User: The target is a PHP domain-containing protein from an unclassified Catenibacterium, possibly just one domain of it.

Target sequence: MVTCRLWVFKKYFKEIESLRKKYPNITIRQGMEFGVQVHTIPRYQKLYEQYDFDFIILSIHQVNDQEFWTQDYQKEKSQQEYIEGYYQEMLNVVKKYKNYSVLGHLDLMTRYDEIGNYPFEKIKSIITEILKTVIQDGKGIGN

Starting minibinder, 65 residues: LPDPSKPAIDEATRKLIIYPDGNPDHPDDEIPLLPPDDPPPGALSAEVDPETNTATLFLRQNLRR

In silico complex, binder last:
């Protein structure tokens, strides 16, 4: 199961190396976008230690191993549960994982919120705490 | 002297294209990119800074249990 993901990394690194050799007048940077969950932090830390990345985007793409674009995460939850659960996972991740360059896709869950119009007032405090944490850690805010 | 190679993002076809002589009529490598707002596993995205002649590629990784 884990070996398929190693194959993807090896192919990616070989493509980067090939592009760098073929086009020496272009600076080719080796980046990653990590879709982190609290329980996956140890696996991402191992990747960070194993490979040399030029730039890492931290994003929340899943909660409890459930994807947003499929509606799997949102299914059988109230809007409050899935919106606030998304931001709570983001806060928990940025508190515990520091090996990234920028926090990206801050509003990703709202793009897949079929109910819509969740009041910003209810998430303002947790978003503020997320941004304070990121800034205090000297990290960027992206996308 | 020929122009140095240049990277560019073609949003219409969603590709990173490299022009080995800087001439847009002469594409060489064309690297497919996924839409920036669709996060499937193993997808590539990219950013180009023409001021520094830099392309940054991003491999998306969504580890799970």
């Amino acid at each position: 199961m884990v070996t398929c993901r190693l194959w993807v990394f090896k192919k990616y690194f070989k493509e980067i190396e090939s592009l760098r050799k073929k086009y020496p007048n272009i600076t080719i940077r080796q980046g990653m976008e990590f879709g982190v969950q609290v329980h996956t932090i140890p696996r991402y830390q191992k990747l960070y230690e194993q490979y040399d990345f030029d730039f890492i985007i931290l994003s929340i793409h899943q909660v409890n191993d459930q994807e947003f674009w499929t509606q799997d995460y949102q299914k059988e939850k109230s809007q409050q549960e899935y919106i606030e659960g998304y931001y709570q996972e983001m806060l928990n991740v940025v508190k515990k994982y520091k090996n990234y360059s920028v926090l990206g896709h801050l509003d990703l869950m709202t793009r897949y919120d079929e109910i819509g119009n969740y009041p910003f007032e209810k998430i303002k405090s947790i978003i503020t705490e997320i941004l304070k944490t990121v800034i205090q850690d000297g990290k960027g805010i992206g996308n | 002297l020929p122009d140095p190679s240049k990277p560019a993002i073609d949003e219409a076809t969603r590709k990173l294209i490299i022009y080995p002589d800087g001439n847009p009529d002469h594409p060489d490598d064309e690297i497919p990119l996924l839409p920036p707002d669709d996060p499937p596993p193993g997808a590539l995205s990219a950013e180009v800074d023409p001021e520094t002649n830099t392309a940054t590629l991003f491999l998306r990784q969504n580890l799970r249990r």

How does the binder sit?

Advisor: Its strand from Asn53 to Gln61 pairs, backbone to backbone, with the target's Thr27 to Gly35. Other binder strands lie against target Leu19, Tyr23 and Ile26, and its tail reaches target Arg43, Tyr44 and Asp65. All structures and effects here come from a prediction model, with nothing measured in a lab. Each replacement is made on the binder's best design so far and is kept only if it improves on it.

User: Does Pro39Leu weaken or strengthen binding to the target?

Advisor: It is predicted to weaken it. This loop proline rests on target Trp69. Leucine also reaches target His61, Leu108 and Tyr112, but the added contact may not make up for losing proline's rigidity.

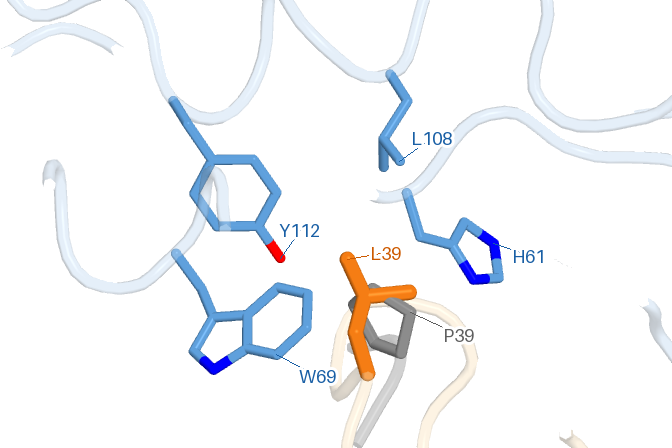
Pro39Leu, old side chain gray and new one orange, with target His61, Trp69, Leu108 and Tyr112 in blue. In every panel, a dashed line is a polar contact in that particular model; only those that persist from model to model count as bonds in the text.

User: What's the likely effect of Gln61Val?

Advisor: Likely no real change. Valine keeps this strand position's backbone hydrogen bonds and its contact with target Phe9 and Met32, and adds packing against Tyr44. Glutamine's amide seems dispensable.

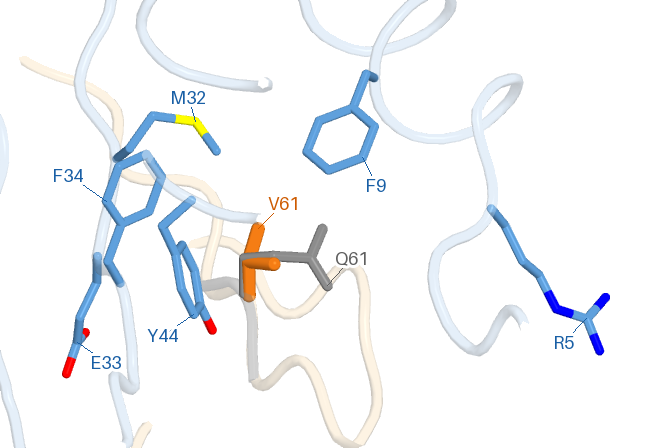
Gln61Val with target Phe9, Met32 and Tyr44.

User: In which direction does Leu63Phe push binding?

Advisor: Nowhere, in the model. The ring keeps the tail against target Thr40, Arg43 and Tyr44 and reaches Leu47, while backbone hydrogen bonds to target Gln37 and Gln62 disappear. The gains and losses may cancel.

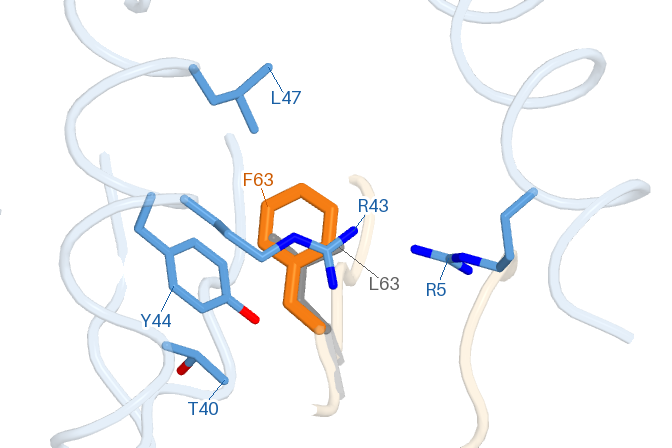
Leu63Phe with target Thr40, Arg43, Tyr44 and Leu47.

User: Does Thr52Ser strengthen or weaken binding?

Advisor: It weakens predicted binding. Either loop residue only grazes target Thr27, so direct contact doesn't explain it. Binder Ser5 and Ile18 lose their hold on target Ile26, hinting at a shift nearby.

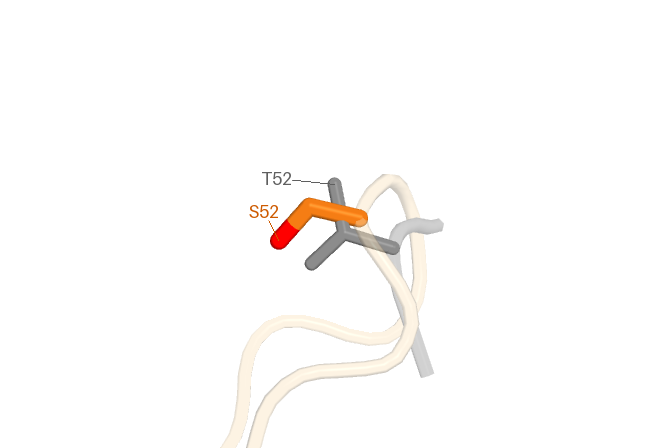
Thr52Ser, with no target residue close enough to draw.

User: What is Asp29Val likely to do?

Advisor: Likely very little. This strand aspartate forms a salt bridge with target Lys22 and a hydrogen bond with Tyr23. Valine gives up both but lies against target Leu19 and Tyr23, which may compensate.

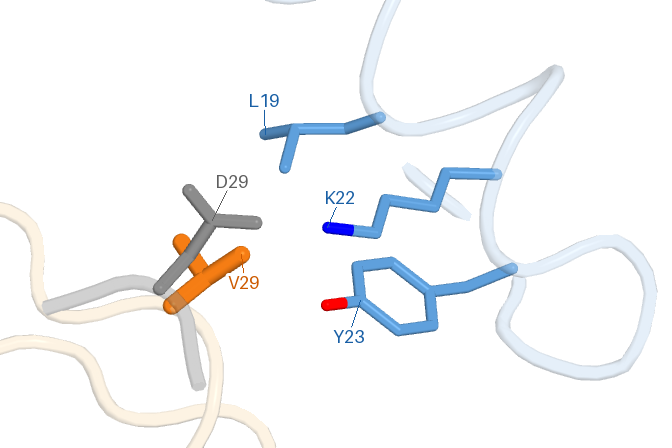
Asp29Val with target Leu19, Lys22 and Tyr23.

User: Which way does Ala55Glu push binding?

Advisor: Sharply downward, by prediction, and the model can no longer place the binder reliably. Alanine's backbone pairs with target Thr27 and Arg29. A longer, charged side chain probably fits poorly among the neighbouring hydrophobic residues.

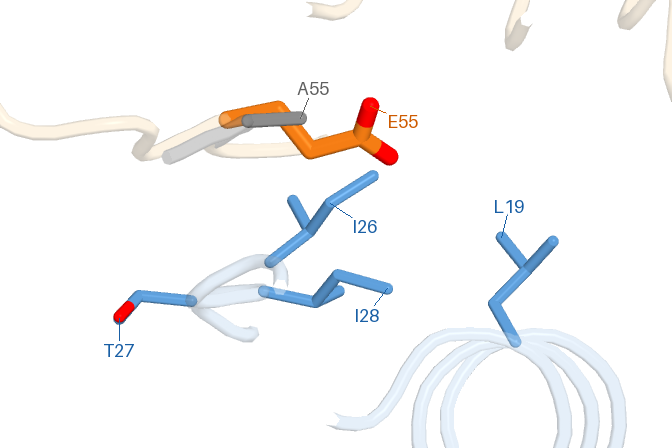
Ala55Glu with target Leu19, Ile26, Thr27 and Ile28.

User: Does Gln61Met weaken or strengthen binding?

Advisor: The model says it weakens it. Methionine keeps glutamine's contacts and adds packing on target Tyr44 and Leu47, while binder Pro4 and Ser5 slip off target Asn25 and Ile26. Since valine is tolerated, hydrophobicity alone is unlikely to be the problem; the longer reach may disturb the fit.

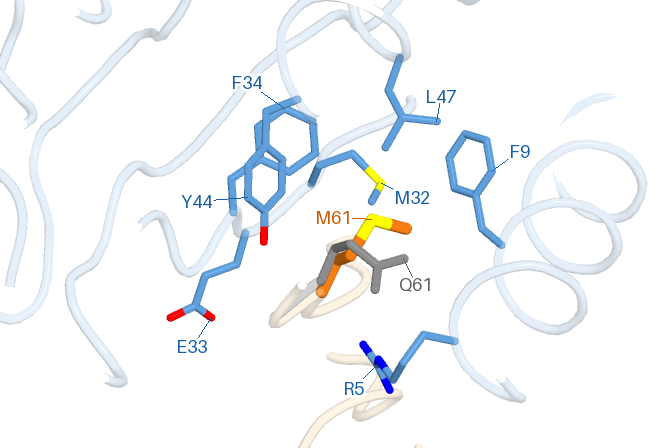
Gln61Met with target Phe9, Met32, Tyr44 and Leu47.

User: What's the likely effect of Pro41Asp?

Advisor: Likely a gain in binding, and this becomes the best design so far. Neither residue holds a lasting contact with the target, so the contacts offer no explanation. A change in the loop's shape or charge might be responsible.

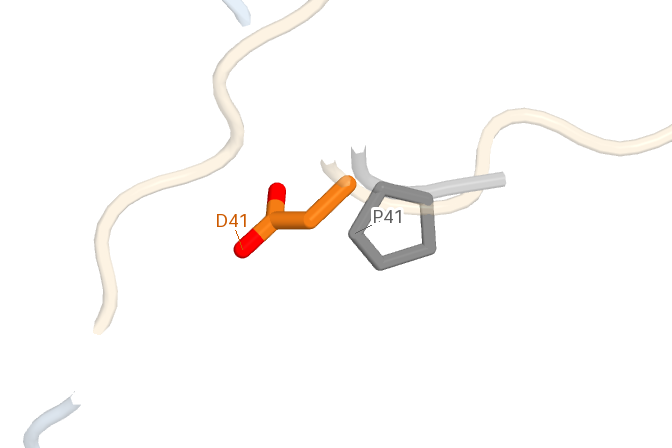
Pro41Asp, with no target residue near enough to show.

User: In which direction does Ile31Glu move binding?

Advisor: Steeply downward, in the prediction. The strand's isoleucine sits against target Leu19, which glutamate hardly reaches, and binder Asp28 loses its hydrogen bond to target Tyr23. A charge seems ill suited to this hydrophobic patch.

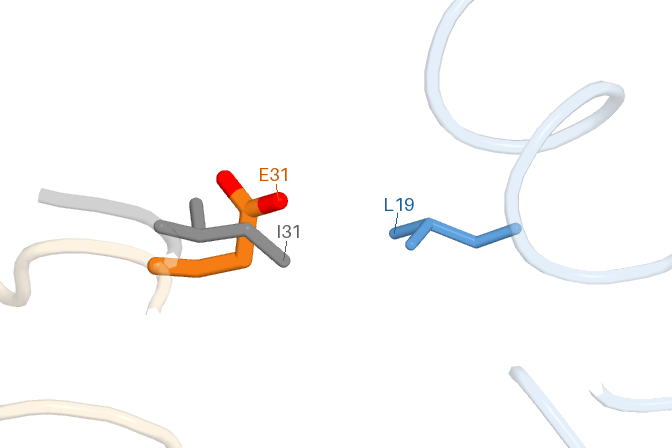
Ile31Glu with target Leu19.

User: Does Thr56Tyr strengthen or weaken binding?

Advisor: It is expected to weaken it. Tyrosine keeps threonine's contact with target Arg29 and adds Phe55, but binder Thr54, Leu57 and Leu59 lose packing on target Arg29, Tyr12 and Val8, respectively. The bulky ring may unsettle the paired strand.

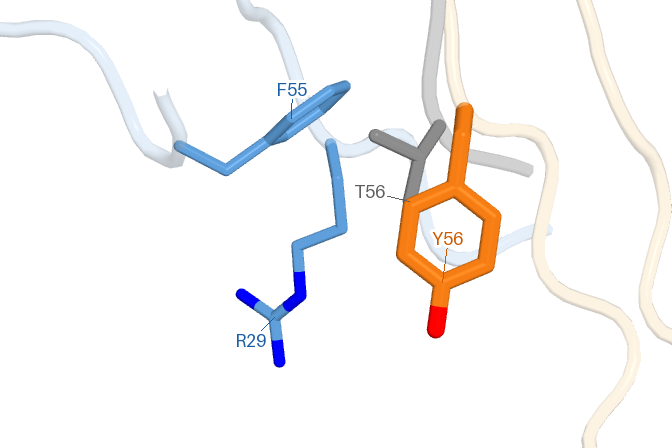
Thr56Tyr with target Arg29 and Phe55.

User: What's the likely effect of Arg65Lys?

Advisor: Likely no real change. The binder's end residue hydrogen-bonds to target Asp65 through its backbone, which lysine does equally well while keeping the positive charge.

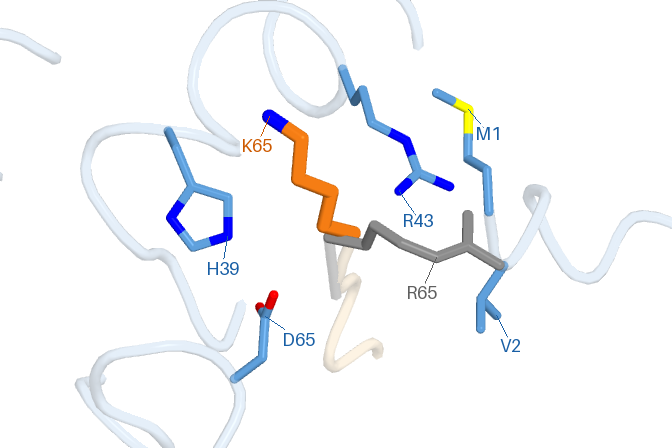
Arg65Lys with target His39, Arg43 and Asp65.

User: Which way does Leu57Asp push binding?

Advisor: Far downward, according to the model, which finds no dependable bound arrangement. Leucine nestles against target Tyr12 and Ile16 while its backbone pairs with target Arg29 and Gly31. Aspartate would presumably bury a charge in the middle of that pairing.

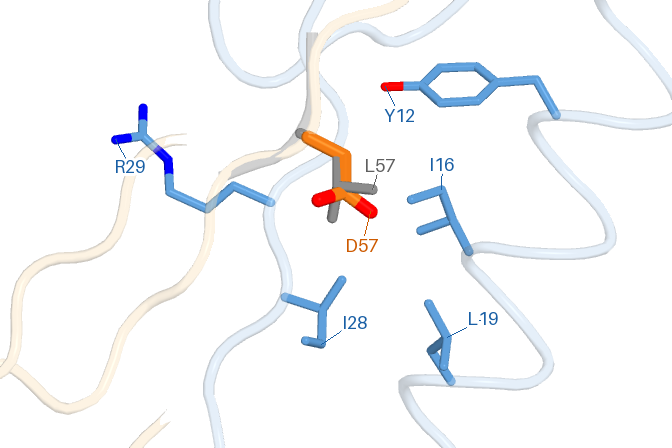
Leu57Asp with target Tyr12, Ile16, Leu19, Ile28 and Arg29.

User: Does Arg64Gln weaken or strengthen binding?

Advisor: Neither; predicted binding is steady. Glutamine loses the tail's salt bridge with target Glu67 but keeps hydrogen bonds to target Arg43, Gln62 and Asp65. The charge pair appears to add little.

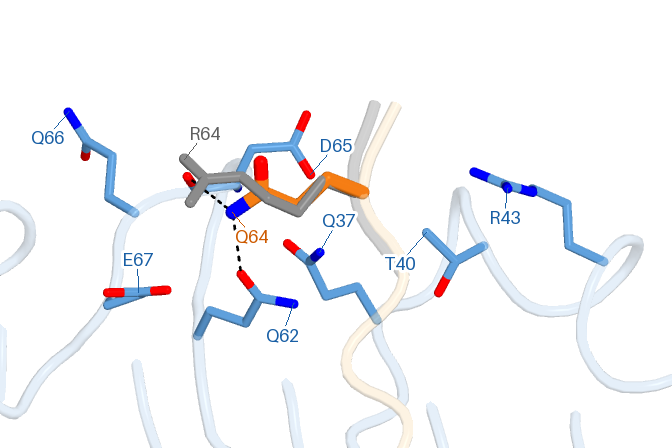
Arg64Gln with target Arg43, Gln62, Asp65 and Glu67.

User: What is Ile18Phe likely to do?

Advisor: Likely improve binding, so it joins Pro41Asp in the best design so far. This strand isoleucine touches target Tyr23 and Ile26, and phenylalanine extends to Leu19 and Ile28 too. The ring probably fills the hydrophobic patch better, even though binder Ile31 no longer packs on target Leu19.

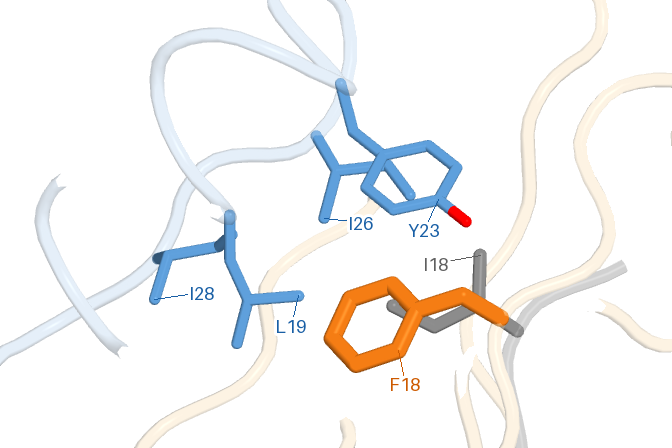
Ile18Phe with target Leu19, Tyr23, Ile26 and Ile28.

User: In which direction does Pro32Ala push binding?

Advisor: Strongly downward, as modelled. Neither residue stays in touch with the target, so the cause looks indirect. Proline may hold its strand and the following loop in shape, since binder Pro39 loses contact with target His61.

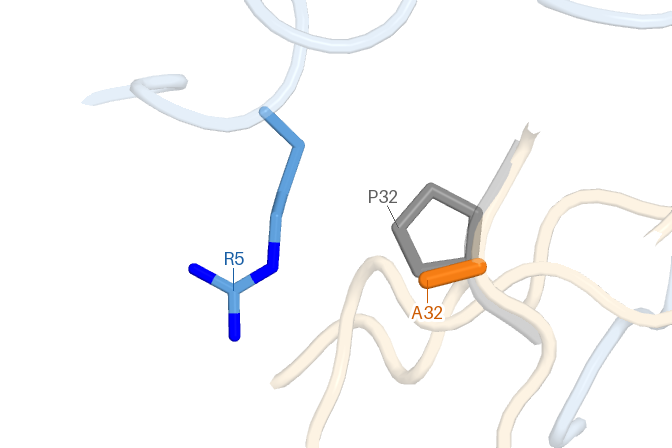
Pro32Ala with target Arg5.

User: Does Pro39Leu weaken or strengthen binding with Phe18 and Asp41 in place?

Advisor: It greatly weakens predicted binding. Proline here lies against target His61 and Trp69, whereas leucine finds no stable contact. Leucine loses in both settings, with or without contacts of its own, suggesting that this loop relies on proline's shape.

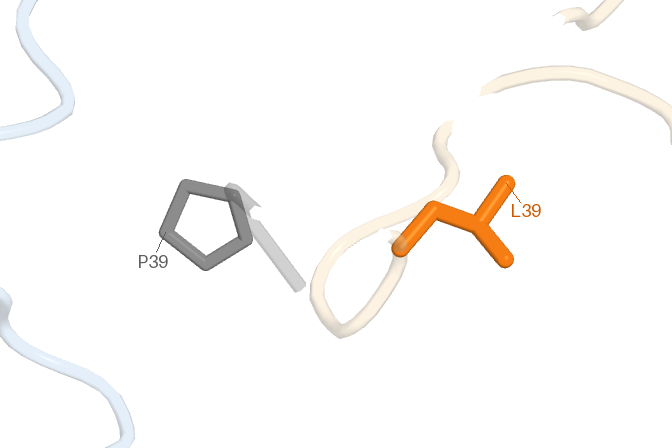
Pro39Leu, with the old binder laid onto the new pose and no target residue close enough to draw.

User: What's the likely effect of Asp29Arg?

Advisor: Likely no real change. Arginine leaves target Leu19, Lys22 and Tyr23 for a salt bridge with Glu15, while binder Asp28 picks up the hydrogen bond to target Tyr23. Negative, positive and nonpolar residues all fare similarly here, so the position seems adaptable.

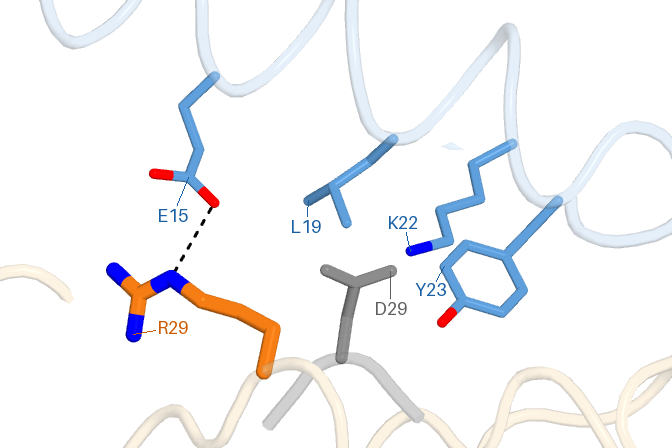
Asp29Arg with target Glu15, Leu19, Lys22 and Tyr23.

User: Which design comes out best overall?

Advisor: Ile18Phe/Pro41Asp, which has a confidently modelled interface and is predicted to bind better than the starting design.

Final sequence: LPDPSKPAIDEATRKLIFYPDGNPDHPDDEIPLLPPDDPPDGALSAEVDPETNTATLFLRQNLRR

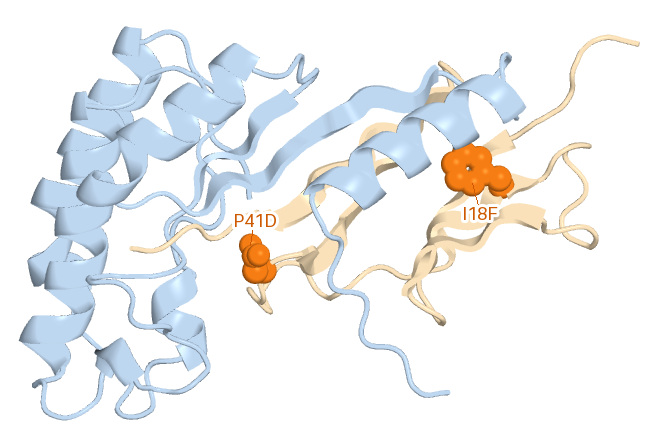
The final complex, target pale blue and binder pale orange, with the Ile18Phe/Pro41Asp side chains as orange spheres.

User: What does this target want from a binder?

Advisor: The predictions favor a strand that pairs closely with target Thr27 to Gly35. Along that binder strand, they favor small Ala55, compact Thr56, hydrophobic Leu57 against target Tyr12 and Ile16, and glutamine or valine over methionine at 61. Binder Phe58 and Leu59 also pack against the target, though neither is varied.

The target's patch of Leu19, Tyr23, Ile26 and Ile28 suits hydrophobic side chains, with binder Phe18 preferred to isoleucine and Ile31 to glutamate. Binder Pro32, Pro39, Asp41 and Thr52 are favored too, possibly for the shape they give the chain. Binder position 29 and tail positions 63 to 65 tolerate the replacements tried.

The largest predicted losses come from putting a negative charge at binder position 31, 55 or 57, or from replacing Pro32 or Pro39. Added bulk at 56 is also best avoided, even though it touches more of the target.